Target, a bacterial DUF2283 domain-containing protein: MKVIYDRETDTLTVIFADTLVAESDEDKPGVILDYDMAGNLVSIEILDASRRVASPERIEYQVTLPTL

Starting antibody Fv: VH: EVQLLESGGGLVQPGGSLRLSCAASGFTFSDYAMSWVRQAPGKGLEWVSSIMGESGSTYYADSVKGRFTISRDNSKNTLYLQMNSLRAEDTAVYYCARHSGSAHSHYYFMDVWGQGTTVTVSS VL: QAVLTQPASLSASPGASASLTCTLRSGINVGSKFIYWYQQKPGSPPQYLLRYYTDSNKQQGSGVPSRFSGSKDASANAGILLISGLQSEDEADYYCMIDRNRKSVFGGGTKLTVL

Predicted structure:
Amino acid sequence: MKVIYDRETDTLTVIFADTLVAESDEDKPGVILDYDMAGNLVSIEILDASRRVASPERIEYQVTLPTL
Amino acid sequence: EVQLLESGGGLVQPGGSLRLSCAASGFTFSDYAMSWVRQAPGKGLEWVSSIMGESGSTYYADSVKGRFTISRDNSKNTLYLQMNSLRAEDTAVYYCARHSGSAHSHYYFMDVWGQGTTVTVSS
Amino acid sequence: QAVLTQPASLSASPGASASLTCTLRSGINVGSKFIYWYQQKPGSPPQYLLRYYTDSNKQQGSGVPSRFSGSKDASANAGILLISGLQSEDEADYYCMIDRNRKSVFGGGTKLTVL
């Protein structure tokens, strides 16, 4: 999984798979969803990211453990 | 110096095929998304197709989808446009353009343009 | 309906200002789009001028004079290219562009005459 923040355009991209994009959808303004031929989500791109996320230059990744 | 040089234009009959080439120099070709943009005589700009640098994802205008194929050979610093089933409305100057910015996105402006190659489709 | 609509022509006097509009189709919000502007002189390829998203998220092309600027009119759903202090060399065709669903779309272009 690759996360890219572009300071020049204030865009945040999350890439889930290194596969070819077959279709893209911007159903919500400023959020672009990319899909492969099978309909799997390949990537998300978020415009105006500094206004949508608290700290676009910082990522916190946590893996939770089962409680039992 | 960053340069793009198109070639392969010419006169072709309707239903024919043509392959355009764009030789790139002065930059790391594989780092950049590339586009073809055309302009019919006396008309405005029409985006034709784009190809991403890293992912190799391709995108097409509806007017050419299924007939044209964009490709690149990063080892030769060359962009291609294979044009099949040509029609009179495909007559235009075809420009090669480099996108500024990340190889992951085609958002960025087309910052370097070639001089164009002319395709004429007539009987 | 065209995705981007530009007036076919515009005239203005040397030293004055020209305001070139790029209206987006109903259903596409100008507030969510980078608006790119290109200049084309006769016999030459297009040249990038600038892009505009907001006043804090914009970029001037290399070597493009500061008298060229971008903005948006939200009530008109339009991008705007302002050229102040018009000079005779500003006479050209001007194209707006947006990206939509990973596809680039140009407006029809405006021919600016300086007279």
């Amino acid at each position: 999984m690759k996360v890219i923040y572009d300071r020049e355009t204030d865009t945040l991209t999350v890439i889930f798979a290194d596969t070819l994009v077959a279709e893209s959808d911007e159903d919500k303004p400023g959020v672009i969803l990319d899909y492969d031929m099978a309909g799997n989500l390949v990537s998300i791109e978020i415009l105006d990211a500094s206004r949508r996320v608290a700290s676009p230059e910082r990522i916190e990744y946590q893996v939770t453990l089962p409680t039992l | 110096e960053v340069q793009l040089l198109e070639s392969g234009g010419g006169l072709v009959q309707p239903g024919g095929s043509l392959r355009l080439s764009c030789a790139a120099s002065g930059f790391t070709f594989s780092d950049y998304a590339m586009s073809w943009v055309r302009q019919a005589p006396g008309k405005g700009l029409e985006w034709v197709s784009s190809i991403m640098g890293e992912s190799g994802s391709t995108y097409y205008a509806d007017s050419v989808k299924g007939r044209f194929t964009i490709s690149r050979d990063n080892s030769k610093n060359t962009l291609y446009l294979q044009m099949n089933s040509l029609r009179a409305e495909d007559t235009a100057v075809y420009y090669c353009a480099r996108h500024s910015g990340s190889a992951h996105s085609h958002y960025y402006f087309m910052d370097v343009w070639g001089q164009g190659t002319t395709v004429t489709v007539s009987s | 309906q065209a995705v981007l609509t530009q007036p076919a022509s515009l005239s203005a006097s040397p030293g004055a200002s020209a305001s070139l509009t790029c209206t987006l189709r109903s259903g596409i919000n100008v507030g969510s789009k980078f608006i790119y502007w290109y200049q084309q002189k006769p016999g030459s390829p297009p040249q990038y001028l600038l892009r505009y998203y907001t006043d804090s998220n914009k970029q001037q092309g290399s070597g493009v004079p500061s008298r060229f600027s971008g903005s948006k009119d939200a009530s008109a759903n339009a991008g705007i290219l302002l050229i102040s202090g018009l000079q005779s060399e500003d006479e050209a065709d001007y194209y707006c562009m947006i990206d939509r669903n990973r596809k680039s779309v140009f407006g029809g272009g405006t021919k600016l005459t300086v007279l």

Numbering runs sequentially along each chain. Nothing here is measured: the structures are computed, and each effect is judged by how a prediction model rates the interface.

The site spans several target strands and their loops. It is largely acidic, with hydrophobic spots at Ile4, Ile15 and Leu47. In the starting design, which is the first template, heavy CDR3 lies across the strands and heavy CDR2 reaches target Lys2 and Val21. The light chain meets the loops at target Thr9 and Pro29 and forms salt bridges with target Glu8, Glu26, Asp34 and Glu45.

## Mutant 1

The replacements are heavy serine 55 to lysine, heavy tyrosine 107 to arginine and light arginine 51 to serine. Heavy Ser55 grazes target Leu20, heavy Tyr107 rests on target Glu45 and Leu47, and light Arg51, in the framework, pairs with target Glu8. The mutant is predicted to bind worse. It cannot be placed reliably, so lost packing and a lost salt bridge are only possible causes.

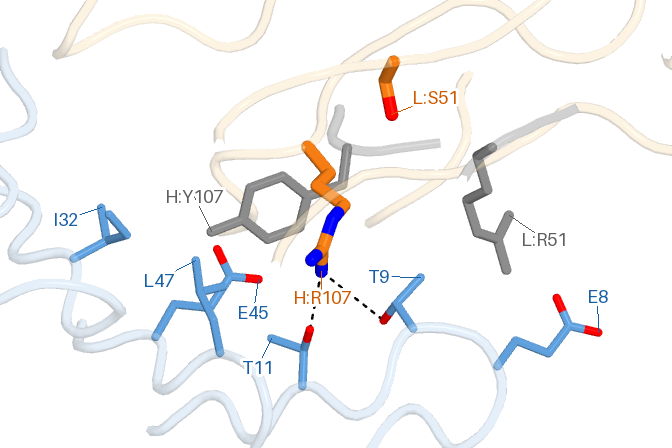
Heavy tyrosine 107 to arginine and light arginine 51 to serine near target Glu8, Glu45 and Leu47, with old side chains gray, new ones orange and target residues blue. Here and below, any dashes link polar atoms that lie close in one sampled model; the text goes by what most predictions agree on, which may be fewer bonds.

## Mutant 2

Heavy serine 57, which hydrogen-bonds from CDR2 to the backbone of target Val21, changes to tyrosine. Predicted binding is worse, and the model settles on no clear arrangement. The ring may be too bulky to preserve that short-range bond.

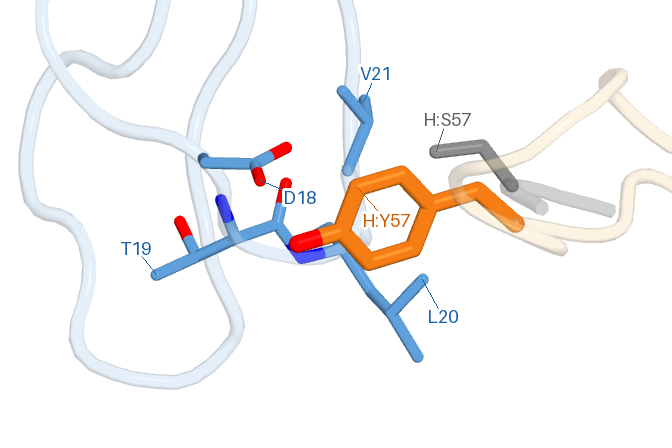
Heavy serine 57 to tyrosine, overlaid on the template's pose near target Leu20 and Val21.

## Mutant 3

Light asparagine 101 to lysine alters a CDR3 residue that skims target Ser24, Asp25 and Glu26. This mutant is predicted to bind better and becomes the template. The lysine only brushes target Ser24 and Glu26, so general attraction to this acidic stretch may be what helps.

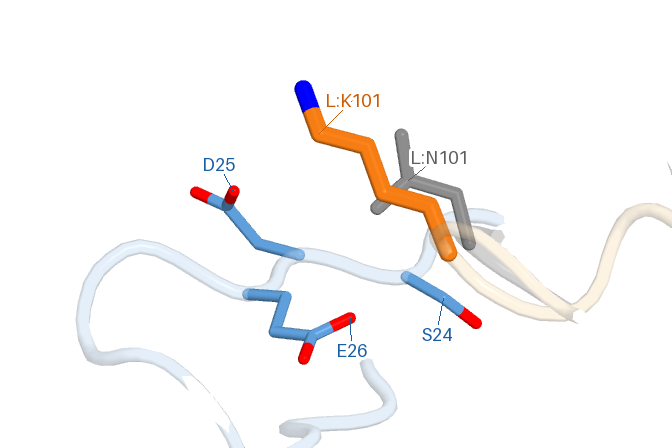
Light asparagine 101 to lysine beside target Ser24, Asp25 and Glu26.

## Mutant 4

Heavy histidine 106, in CDR3 against target Glu45, changes to phenylalanine. Predicted binding is about the same, and the template stays. The new ring finds no lasting contact, which suggests the old one contributes little.

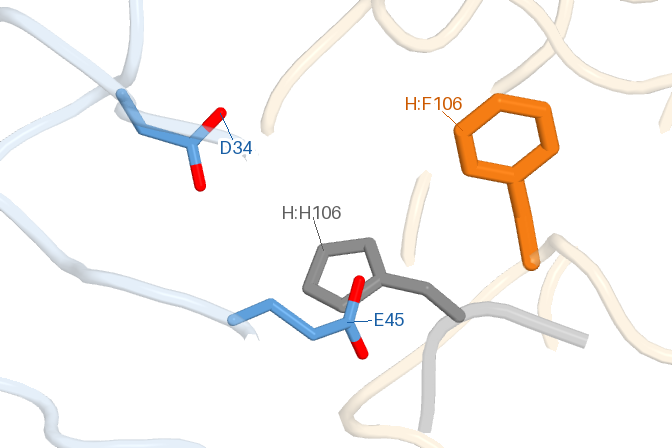
Heavy histidine 106 to phenylalanine near target Asp34 and Glu45.

## Mutant 5

This mutant combines heavy histidine 104 to asparagine, heavy tyrosine 107 to arginine and light phenylalanine 34 to threonine. In the current template, the histidine contacts target Ile4, the tyrosine hydrogen-bonds to target Asp6 and the phenylalanine covers target Thr9. Binding is predicted to be far worse, with no dependable pose. Losing three aromatic side chains plausibly costs packing, but their effects cannot be separated.

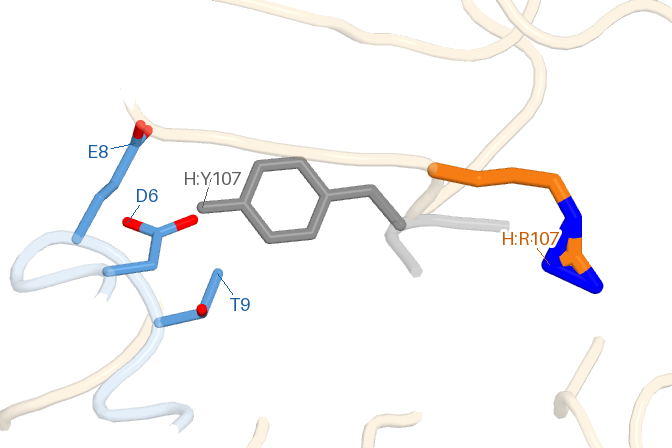
Heavy tyrosine 107 to arginine, overlaid on the template's pose near target Asp6, Glu8 and Thr9.

## Mutant 6

Light arginine 100 to aspartate reverses a CDR3 charge in glancing contact with target Glu26. The mutant is predicted to bind better and is carried forward as the template. The aspartate sits close to the similarly charged target Glu26, so the contacts do not explain the gain.

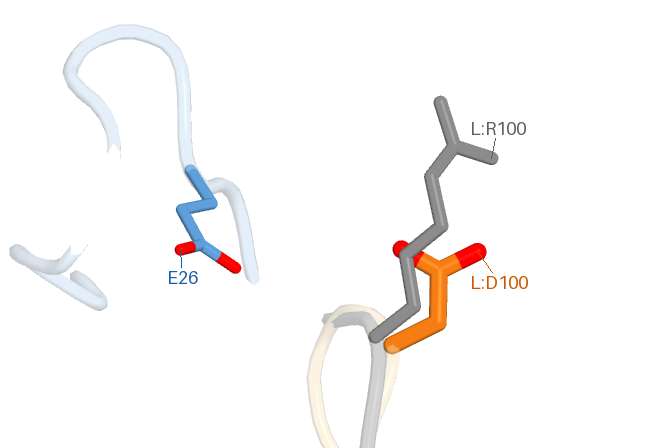
Light arginine 100 to aspartate beside target Glu26.

## Mutant 7

Heavy tyrosine 107, now hydrogen-bonded to target Glu8 and lying against target Thr9, changes to methionine. The prediction hardly moves, and the template keeps tyrosine. Methionine holds no consistent contact. The tyrosine's partners vary between templates, so it may not be a fixed anchor.

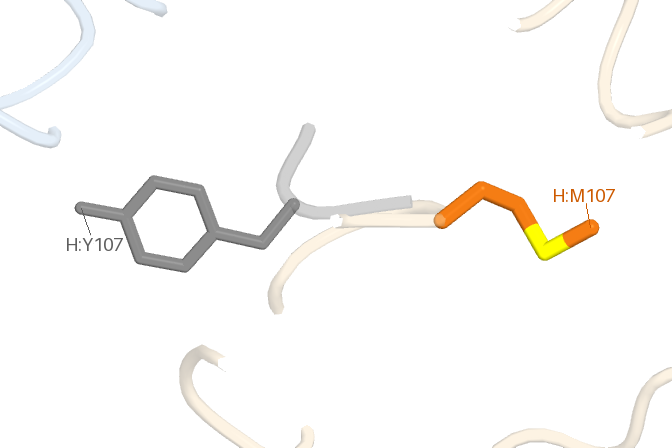
Heavy tyrosine 107 to methionine, with the template overlaid on the new pose and no target residue near enough to draw.

## Mutant 8

The replacement is heavy histidine 104 to tyrosine. The histidine sits against target Ile4 and Ile15 and makes a backbone hydrogen bond with target Thr13. The mutant is predicted to bind about equally well, leaving the template unchanged. Tyrosine retains the contact with target Ile4, so either ring seems adequate here.

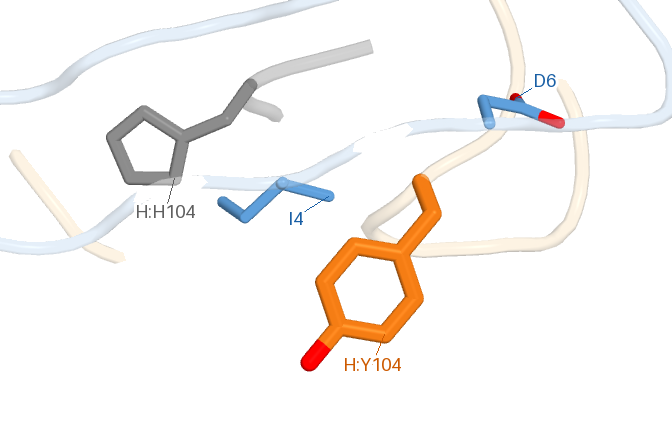
Heavy histidine 104 to tyrosine near target Ile4 and Asp6, with the template overlaid on the new pose.

## Mutant 9

Light phenylalanine 34, a CDR1 residue resting on target Thr9 and Leu47, changes to alanine. Predicted binding is far worse. Alanine has no stable contact, light Arg51 loses its salt bridge to target Glu8, and light Asn57 shifts its hydrogen bond from the target Thr9 backbone to target Asp48. The ring probably helps seat this part of the light chain.

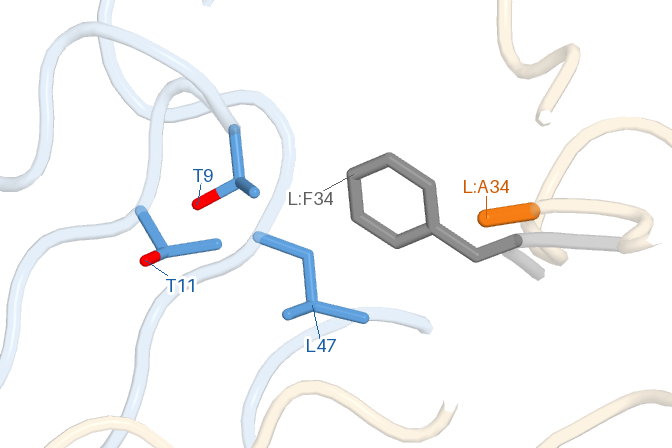
Light phenylalanine 34 to alanine near target Thr9, Thr11 and Leu47.

## Mutant 10

Light phenylalanine 34 to valine replaces the same ring over target Thr9 and Leu47 with a branched side chain. This too is predicted to bind far worse. Valine fails to engage the target, and the salt bridge from light Arg51 to target Glu8 again disappears. Hydrophobicity without reach appears insufficient.

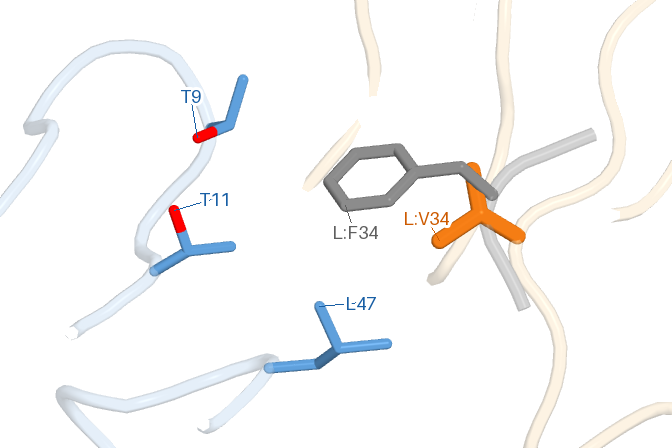
Light phenylalanine 34 to valine near target Thr9, Thr11 and Leu47.

## Mutant 11

The replacements are heavy histidine 104 to tyrosine, heavy tyrosine 108 to histidine and light lysine 101 to histidine. Beforehand, heavy His104 covers target Ile4 and Ile15, heavy Tyr108 has no regular partner, and light Lys101 skims target Ser24 through Glu26. The combination is predicted to bind better and becomes the template.

Heavy Tyr104 keeps both isoleucines and adds packing and a hydrogen bond with target Lys2. Heavy His108 hydrogen-bonds to target Asp6. Light His101 settles against target Asp25 and Glu26, with a backbone hydrogen bond to the latter. Light Phe34 also reaches target Thr11, while light Arg51 loses target Glu8. The added polar contacts may account for the gain, but no single replacement can be credited, and heavy Tyr104 alone is neutral.

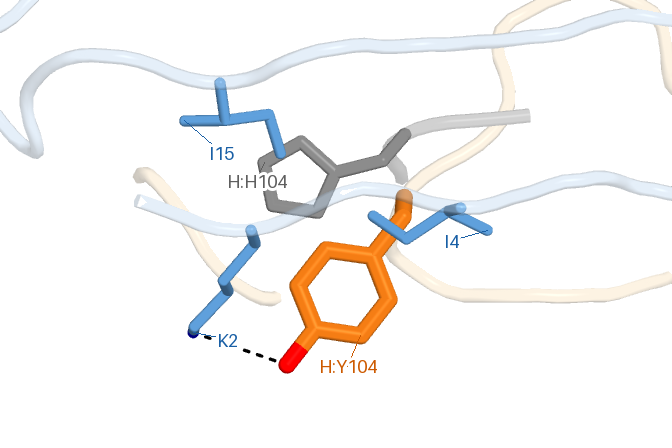
Heavy histidine 104 to tyrosine beside target Lys2, Ile4 and Ile15.

## Mutant 12

Light aspartate 100, still close to target Glu26, changes to lysine. The mutant is predicted to bind far worse. Lysine finds no steady partner. Light Arg102 gains packing against target Glu45, but light Phe34, Tyr53 and His101 lose theirs with target Thr11, Leu47 and Asp25, respectively. Since aspartate outperforms both arginine and lysine, a long cationic side chain here may disturb how the light loops sit.

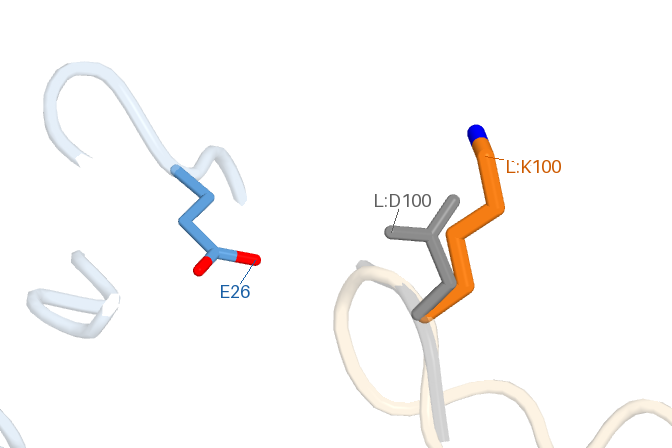
Light aspartate 100 to lysine beside target Glu26.

## Mutant 13

Light phenylalanine 34, now spanning target Thr9, Thr11 and Leu47, changes to leucine. Modelled binding is worse. Leucine keeps only target Leu47, and the hydrogen bonds from heavy Tyr104 to target Lys2 and light Asn57 to target Thr9 are lost. Heavy Glu54 and Ser105 gain contacts that apparently do not compensate. Leucine likely covers only part of the surface that the flat ring does.

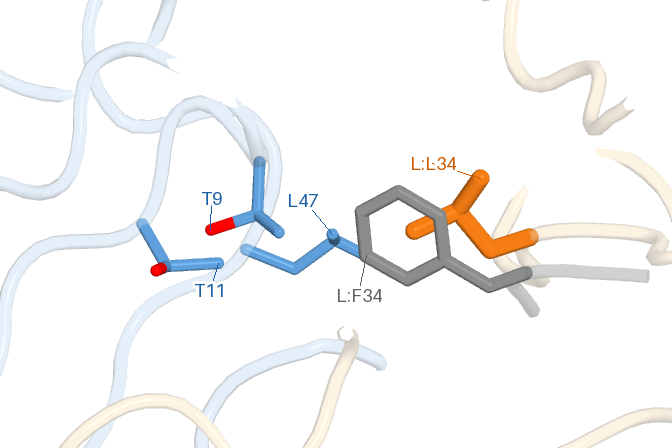
Light phenylalanine 34 to leucine near target Thr9, Thr11 and Leu47.

## Mutant 14

Heavy glycine 56 to methionine comes with light serine 32 to arginine and light phenylalanine 34 to leucine. The glycine grazes target Leu20, the serine meets target Pro29, and the phenylalanine spans target Thr9, Thr11 and Leu47. Binding is predicted to be far worse, and the placement is too uncertain to read contacts. Added bulk at two small positions may compound the leucine's cost.

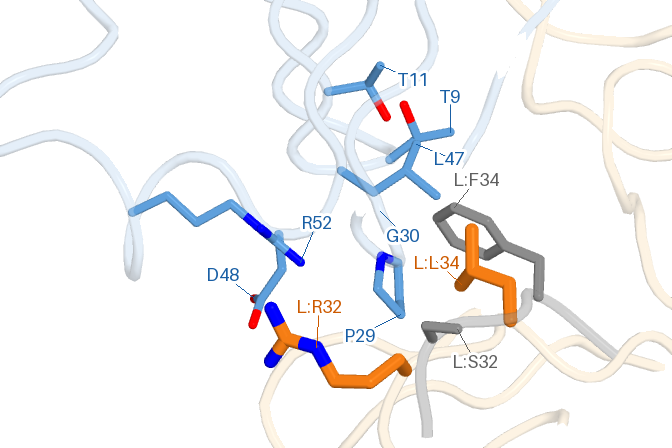
Light serine 32 to arginine and phenylalanine 34 to leucine near target Thr9, Pro29 and Leu47.

## Mutant 15

The replacements are heavy tyrosine 104 to phenylalanine, heavy serine 105 to threonine and light serine 32 to threonine. The tyrosine bonds to target Lys2 and covers both isoleucines, heavy Ser105 bonds to target Asp6, and light Ser32 meets target Pro29. This mutant is predicted to bind far worse. Both threonines preserve the old contacts, whereas heavy Phe104 keeps only target Ile4. The missing hydroxyl is a plausible cause, though it is not tested alone.

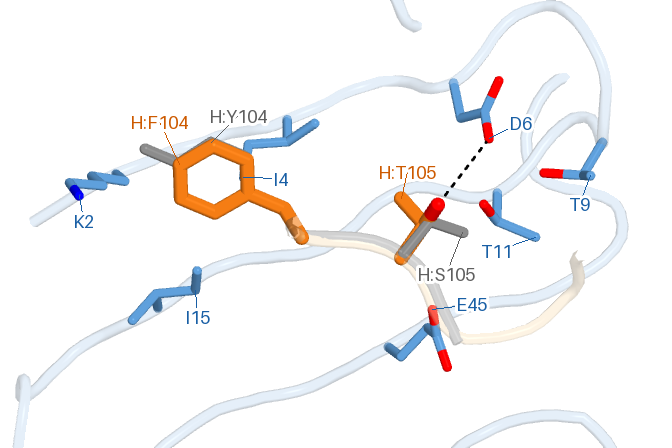
Heavy tyrosine 104 to phenylalanine and serine 105 to threonine near target Lys2, Ile4, Asp6 and Ile15.

## Mutant 16

Heavy tyrosines 104 and 107 each change to arginine, and light serine 32 to glycine. Heavy Tyr104 covers target Lys2, Ile4 and Ile15, heavy Tyr107 lies on target Glu45 and Leu47, and the serine meets target Pro29. Predicted binding is worse. Neither arginine holds a contact, and the glycine only skims the target. Light Asn29 picks up target Pro29, while packing on target Val21 and Thr11 is lost. Flexible cations seem poor substitutes for these rings, despite the acidic surroundings.

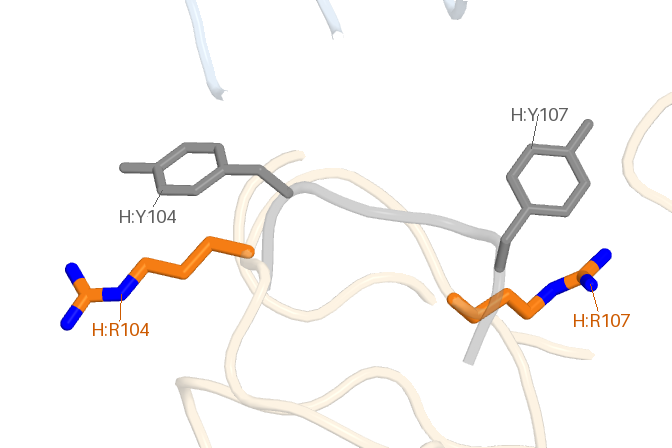
Heavy tyrosines 104 and 107 to arginine, with the template overlaid on the new pose and no target residue near enough to draw.

## The best design and what the target favors

The best design is mutant 11: VH: EVQLLESGGGLVQPGGSLRLSCAASGFTFSDYAMSWVRQAPGKGLEWVSSIMGESGSTYYADSVKGRFTISRDNSKNTLYLQMNSLRAEDTAVYYCARHSGSAYSHYHFMDVWGQGTTVTVSS VL: QAVLTQPASLSASPGASASLTCTLRSGINVGSKFIYWYQQKPGSPPQYLLRYYTDSNKQQGSGVPSRFSGSKDASANAGILLISGLQSEDEADYYCMIDDHRKSVFGGGTKLTVL

It carries heavy Tyr104 and His108 with light Asp100 and His101. It is predicted to bind far better than the start, with moderate confidence in the modelled interface.

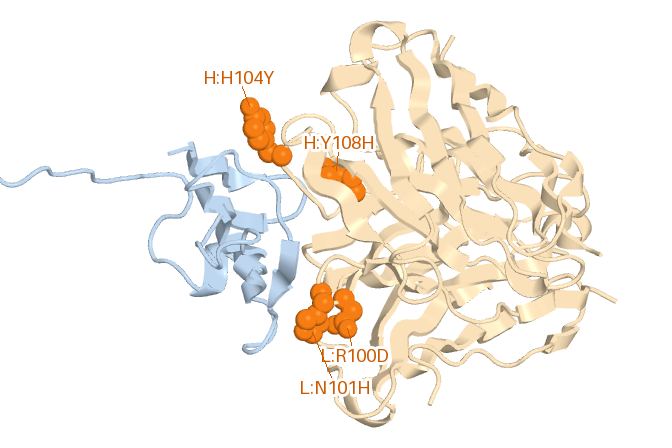
The final complex, with the target pale blue, the binder pale orange and side chains that differ from the start as orange spheres.

The predictions most clearly favor a broad aromatic side chain at light 34, over target Thr9, Thr11 and Leu47. They also favor aspartate at light 100 and a small hydrogen-bonding residue at heavy 57. At heavy 104 a polar ring appears to suit target Lys2, Ile4 and Ile15, and tyrosine does best together with histidines at heavy 108 and light 101. Light Lys33 and Arg102 supply salt bridges to target Glu26, Asp34 and Glu45, though neither is varied. Heavy 106 tolerates phenylalanine, and heavy 107 methionine.

The predictions argue against shrinking light 34, putting a bulky ring at heavy 57, or adding positive charge simply because the target is acidic. Cations fare poorly at light 100, as does every combination containing arginine at heavy 107.